Interviewer: This site mixes oily side chains with positively charged ones, so a binder must cover a hydrophobic surface while accommodating the charges around it. The target is a transcription regulator TrmB N-terminal domain-containing protein.

Its sequence is: MMEIKTWVIGKVDLNELKWDEFLELVFPRQPKMRECADKILNYIKDNPATMNEIIKEEGLVRGTAYDAFDVLRKFGLIYRKDKYSPLVISEQFSKALERLSKYWKNWVKEKVN

The starting 75-residue minibinder is: SEEEAQAMVEAMRDIFAAFAQQPVEENGFDEEVEETMQVDAYAMGFLINAGDGSVDARFEFISAAEEEIERLKNQ

The predicted pose of the binder on its target:
């Protein structure tokens, strides 16, 4: 049996999820990366921009900003075609949650019949 | 408890493998399928963490899911 080392931040109510709680789930115990991620997301929400532009305009620490970028990209919260292209907000994360929700709903309907 | 968290991780790992196997069989493994599977893995890891409050369970699940993605890439 594989042993799991537990590190607990507390259970979160997804029905009342606040923005700072959402970012803490994405970046557990990483307040510097959360701060960068918040600034990146709010900046590009209406203004697609390259990482260099965001770092300059928001005064971000380059290393921390790129670490946050990598996590945001893996979660499907941002997208960039290539390193010379502007970042945009991505809906891949929400679509992944929809796929999981649809799977369970379909399973329930099949069992009830 | 750690026993409940481990059981959840194992169940989610099995669900992820079932999700991943069908698209690869139907469409083959390409960059779009790989990217979708990665985001699905991270979305499932997010839910594990939110439900149980365990960051360790999330990391363990994501690691297992990334291994499964690599296995499918190389088959």
């Amino acid at each position: 049996m594989m042993e799991i080392k537990t590190w607990v931040i507390g259970k979160v109510d997804l029905n009342e999820l606040k923005w700072d709680e959402f970012l803490e789930l994405v970046f557990p115990r990483q307040p510097k990366m959360r701060e960068c991620a918040d600034k990146i997301l709010n900046y590009i929400k209406d203004n697609p921009a390259t990482m260099n532009e965001i770092i300059k305009e928001e005064g971000l620490v380059r290393g921390t900003a790129y670490d946050a970028f990598d996590v945001l990209r893996k979660f499907g919260l941002i997208y960039r075609k290539d390193k010379y292209s502007p970042l945009v907000i991505s809906e891949q994360f929400s679509k992944a949650l929809e796929r999981l929700s649809k799977y369970w709903k379909n399973w329930v309907k099949e069992k009830v019949n | 408890s750690e026993e409940e968290a481990q059981a959840m991780v194992e169940a989610m790992r099995d669900i992820f493998a079932a999700f991943a196997q069908q698209p690869v069989e139907e469409n083959g493994f390409d960059e779009e399928v790989e990217e979708t599977m990665q985001v699905d893995a991270y979305a499932m890891g997010f839910l594990i963490n939110a439900g149980d409050g365990s960051v360790d369970a999330r990391f363990e699940f994501i690691s297992a899911a990334e291994e499964e993605i690599e296995r499918l890439k190389n088959q």

How are the mutants judged?

Designer: Each is compared with the working design, the best one so far. All structures and outcomes here are model predictions, untested by experiment.

Interviewer: Binder G51, in helix 2, only grazes target K11. What does G51E do?

Designer: Computed binding goes down sharply, and the model cannot place the mutant reliably. Perhaps a charged side chain has no room here, or the end of the helix needs glycine's flexibility.

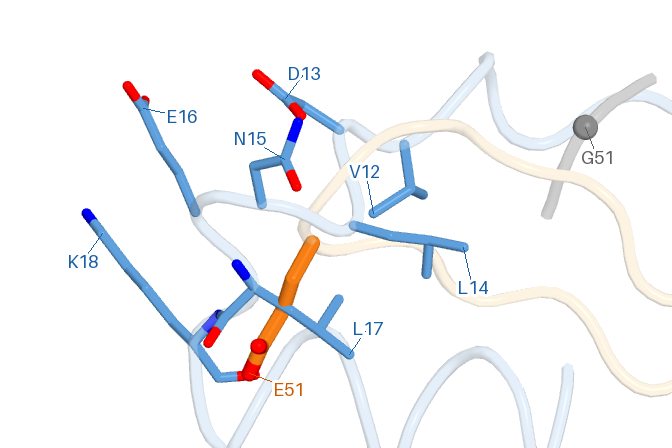
G51E overlaid on the earlier pose, with the old side chain gray, the new one orange and target residues V12 through K18 blue. Each close-up shows one of several predicted models, with close polar atoms joined by dashes; the text follows the consensus of the predictions, so the two can differ.

Interviewer: Binder D14, in helix 1, has no consistent target contact. What about D14E?

Designer: Predicted binding is about the same, so D14 stays. The glutamate just reaches target K111, while binder A50 loses target L14. Keeping the charge at a peripheral position seems to change little.

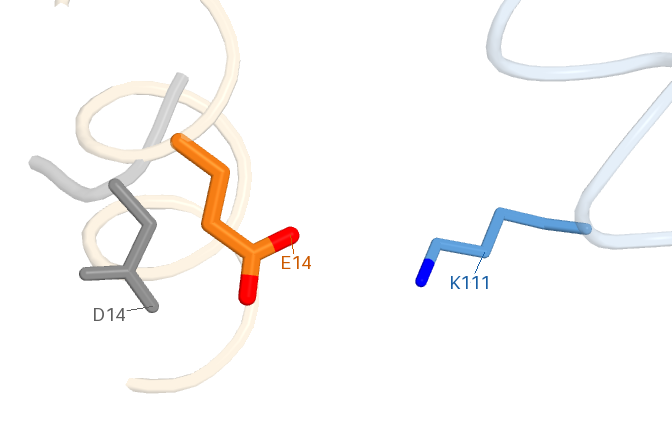
D14E beside target K111.

Interviewer: Binder A50, in helix 2, rests against target L14 and L25. How does A50N fare?

Designer: It is far less likely to bind, by the model, and has no dependable pose. Those leucines probably suit a small nonpolar group better than a larger amide needing hydrogen bonds.

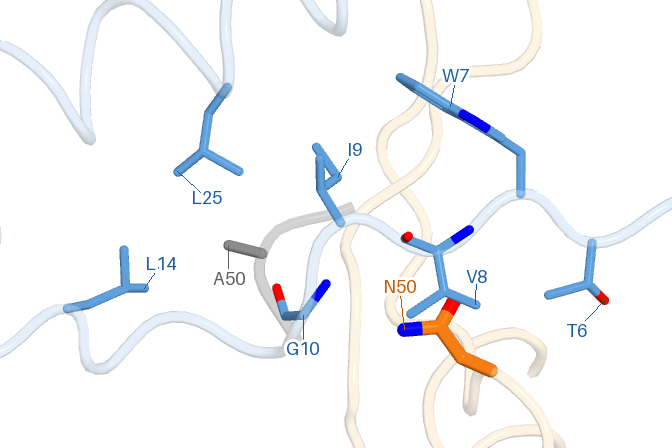
A50N overlaid on the earlier pose, near target I9, L14 and L25.

Interviewer: Binder D40, also in helix 2, forms a salt bridge with target R99. And D40A?

Designer: That is a predicted loss, with the binder's placement uncertain. Alanine cannot pair with arginine, which suggests the salt bridge matters.

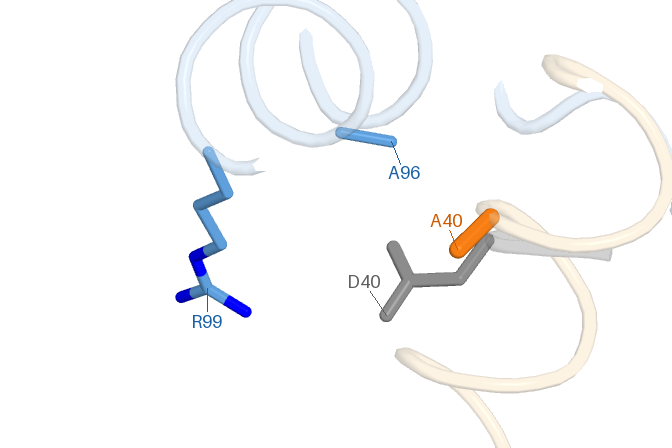
D40A with target A96 and R99.

Interviewer: Binder F59, in helix 3, makes no lasting contact with the target. What happens with F59D?

Designer: Computed binding goes up, and this mutant becomes the working design. D59 has no steady partner either. Binder A11 gains target W107, while binder F19, A50 and R58 lose target L100, L14 and F75, respectively. These shifts don't explain the gain, though added negative charge may suit this basic site.

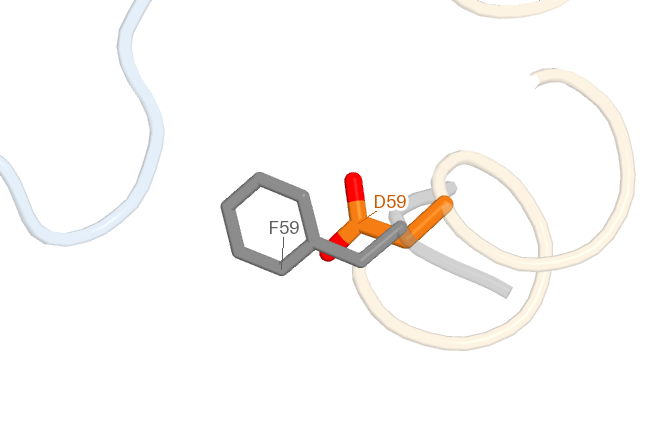
F59D, with no target residue close enough to draw.

Interviewer: Binder Y42, in helix 2, lies against target K74 and F75. What does Y42T give?

Designer: A large predicted loss, with no trustworthy pose. Threonine is probably too short to cover the lysine's carbon chain and the phenylalanine ring, and it is less comfortable in a helix.

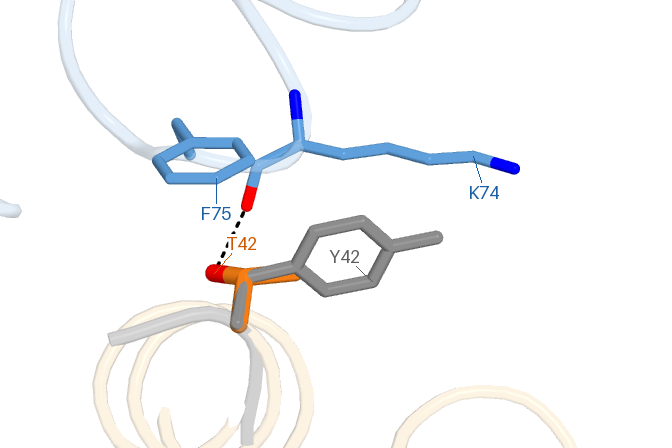
Y42T with target K74 and F75.

Interviewer: And Y42W, replacing that same tyrosine against target K74 and F75?

Designer: Computed binding falls, though less steeply, so Y42 stays. Tryptophan keeps both contacts; binder F19 gains target R99, and binder A11 loses target W107. An aromatic ring seems useful here, with tyrosine's shape the closer fit.

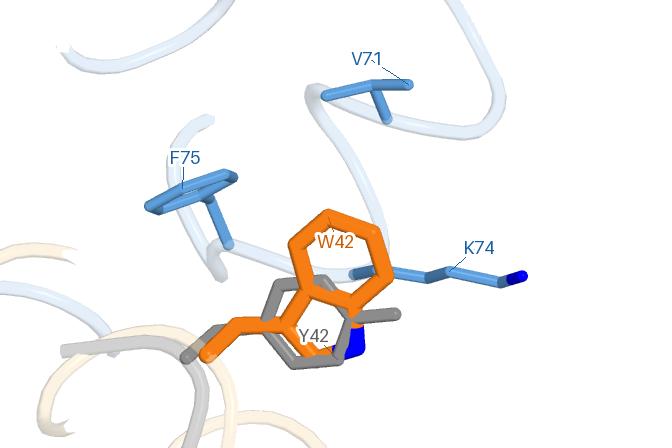
Y42W with target V71, K74 and F75.

Interviewer: Binder A43, in the middle of helix 2, touches target F93. How about A43I?

Designer: The model finds it much less likely to bind and settles on no clear arrangement. Alanine probably lets the helix sit close, whereas branched isoleucine would crowd the target despite being hydrophobic.

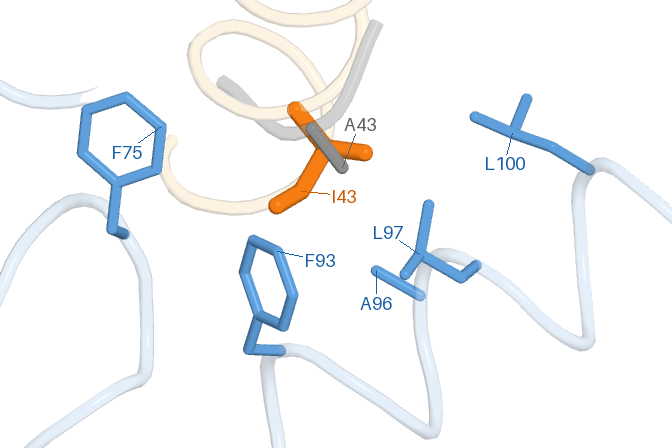
A43I among target F75, F93, A96, L97 and L100.

Interviewer: One turn along, binder L47 meets target L97. What follows from L47E?

Designer: Predicted binding drops steeply, leaving no reliable pose. The likely cost is burying a negative charge where leucine previously met leucine.

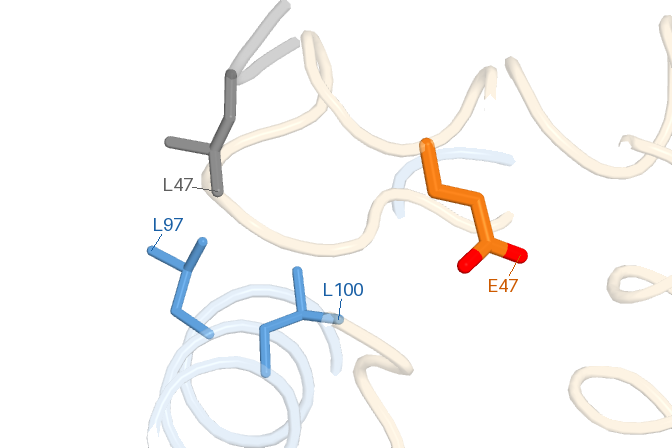
L47E overlaid on the earlier pose, near target L97 and L100.

Interviewer: Binder F46, in helix 2, nestles among target F22, L25, V26, F75 and F93. What does F46R do?

Designer: The predicted loss is large, and the complex becomes uncertain. That hydrophobic pocket appears well matched to a phenyl ring and offers little to compensate for stripping water from arginine's charge.

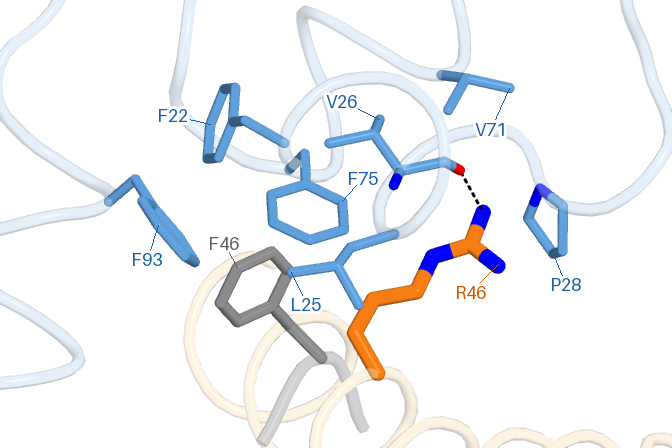
F46R among target F22, L25, V26, F75 and F93.

Interviewer: In the working design, binder V55 in helix 3 contacts target loop residues P28 and R29. What about V55W?

Designer: It is less likely to bind, by the model. Tryptophan keeps both contacts and binder F19 regains target L100, but binder A11 loses target W107, and binder D56 loses its salt bridge to target R29. The bulky ring may disturb the fit against the loop.

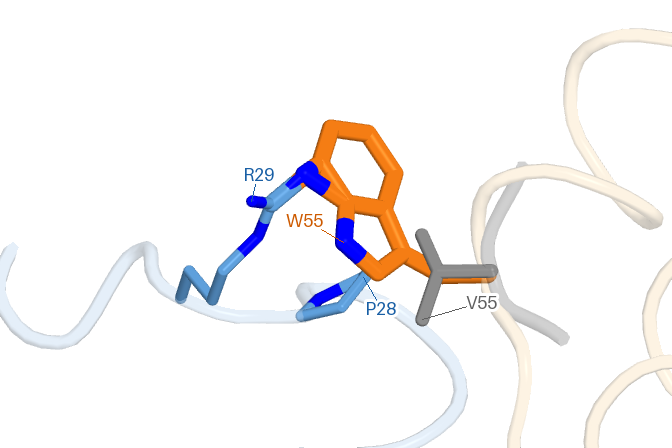
V55W with target P28 and R29.

Interviewer: And V55L, at the same spot against target P28 and R29?

Designer: Computed binding goes down, so V55 stays. Leucine holds only target P28, and binder D56 again loses its salt bridge. Both larger residues disrupt that pairing, suggesting that compact valine leaves room for it.

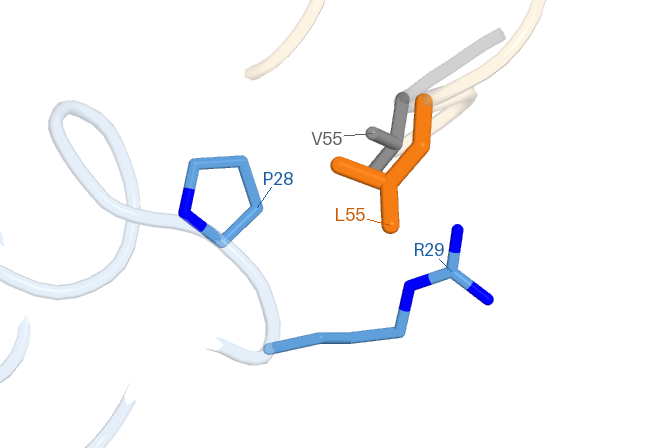
V55L with target P28 and R29.

Interviewer: Returning to binder D40 and its salt bridge with target R99, what does D40E change?

Designer: Predicted binding holds level, and D40 stays. Glutamate preserves the salt bridge and also lies along the arginine. Set beside the alanine mutant, this suggests that charge matters more than exact length.

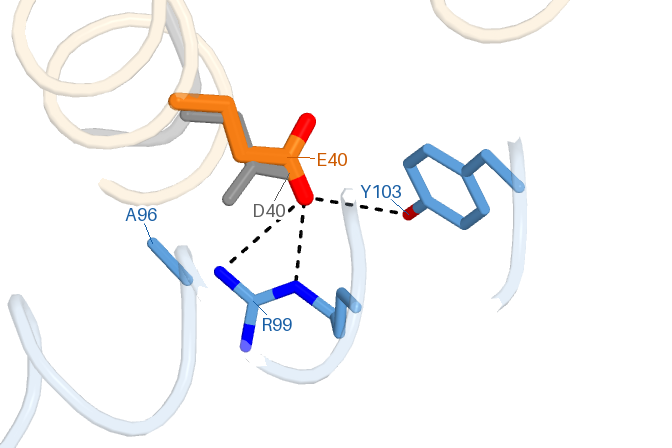
D40E with target A96, R99 and Y103.

Interviewer: Binder Q38, in helix 2, brushes target R73 and K74. How does Q38L fare?

Designer: The model sees essentially no difference, and the mutation is not kept. Leucine skims only target K74. Binder F19 picks up target R99 and L100, while binder A11 loses target W107. Position 38 may be too peripheral for extra hydrophobicity to pay.

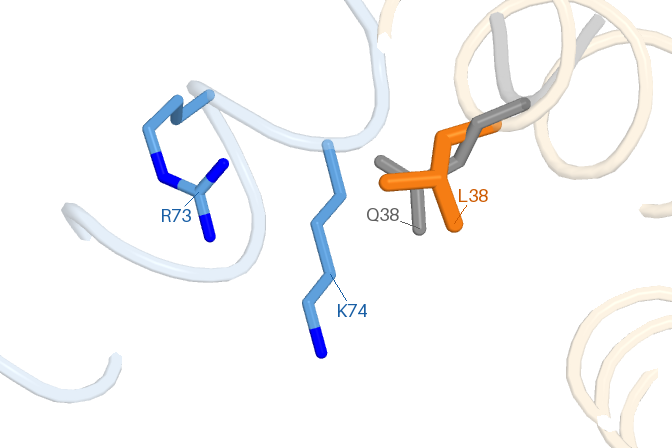
Q38L with target R73 and K74.

Interviewer: Binder D52, at the end of helix 2, lightly touches target G10 and K11. What about D52T?

Designer: It brings a predicted gain and joins F59D in the working design. Threonine only grazes target K11, but binder A50 regains target L14, while binder A11 loses target W107. The effect may be indirect, through how this end of the helix sits.

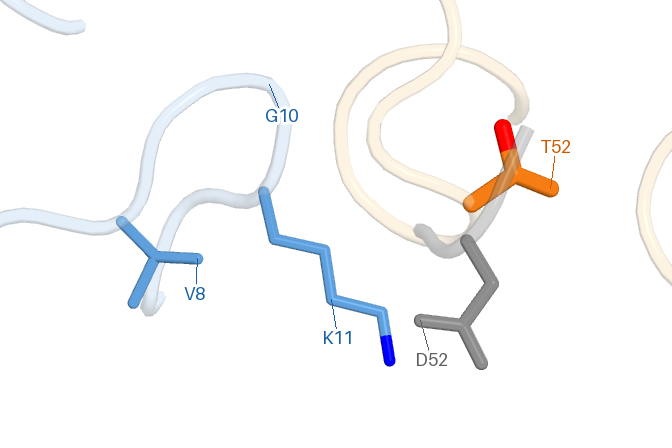
D52T with target V8, G10 and K11.

Interviewer: What happens when binder D40, still paired with target R99, takes the mutation D40Y?

Designer: Computed binding falls sharply. Tyrosine rests on target A96 and R99 and hydrogen-bonds to the arginine. Binder A7 and M8 gain target W107 and W104, respectively, and binder E66 forms a salt bridge with target K74. Meanwhile, binder F19 loses target Y103, and binder Q38 loses target K74. The new contacts apparently cannot offset the missing charge, and the ring's bulk may shift the binder.

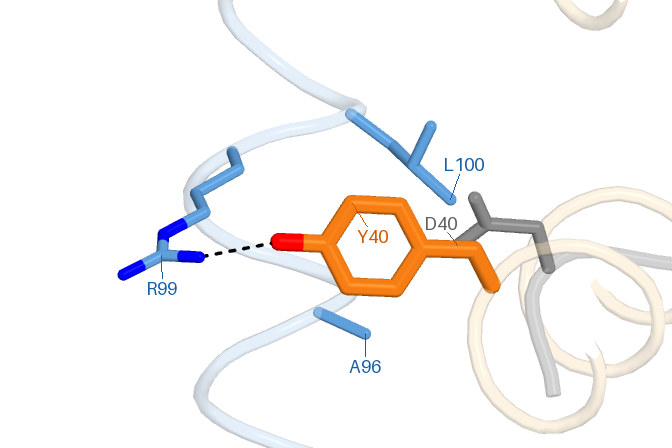
D40Y with target A96, R99 and L100.

Interviewer: Binder F19, in helix 1, sits against target L100 and Y103. What does F19M do?

Designer: The mutant is more likely to bind, by the model, and becomes the working design. Methionine keeps both contacts and adds target R99, while binder A18 gains target Y103. A flexible nonpolar chain may follow this surface better than a rigid ring.

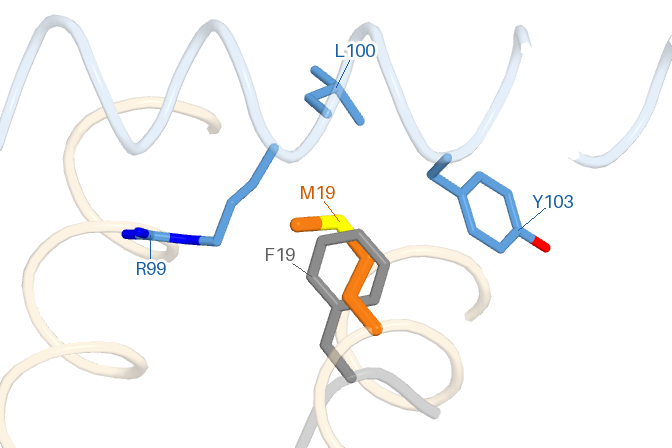
F19M with target R99, L100 and Y103.

Interviewer: Which design ranks highest overall?

Designer: The one carrying F59D, D52T and F19M, with predicted binding far above the start.

Its sequence is: SEEEAQAMVEAMRDIFAAMAQQPVEENGFDEEVEETMQVDAYAMGFLINAGTGSVDARDEFISAAEEEIERLKNQ

Its interface is modelled with confidence. Here binder D59 forms a salt bridge with target R29, a pairing not seen when that mutation first enters.

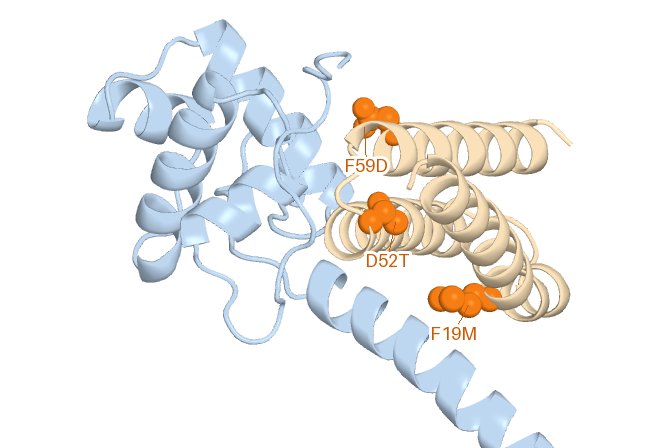
The final complex, with the target pale blue, the binder pale orange and the side chains from F19M, D52T and F59D as orange spheres.

Interviewer: So what does this target want from a binder?

Designer: The predictions favor a closely fitted hydrophobic face on binder helix 2: F46 in the pocket, L47 against target L97, and Y42 across target K74 and F75. They also favor small residues at binder positions 43, 50 and 51, and an acid of either length at 40, facing target R99.

Around that core, they prefer flexible methionine at binder position 19 and compact valine at 55, along with threonine at 52 and aspartate at 59, whose roles are less clear. They argue against putting charge into the hydrophobic face, enlarging the closely fitted side chains, dropping the ring at binder position 42, or removing the negative charge at 40.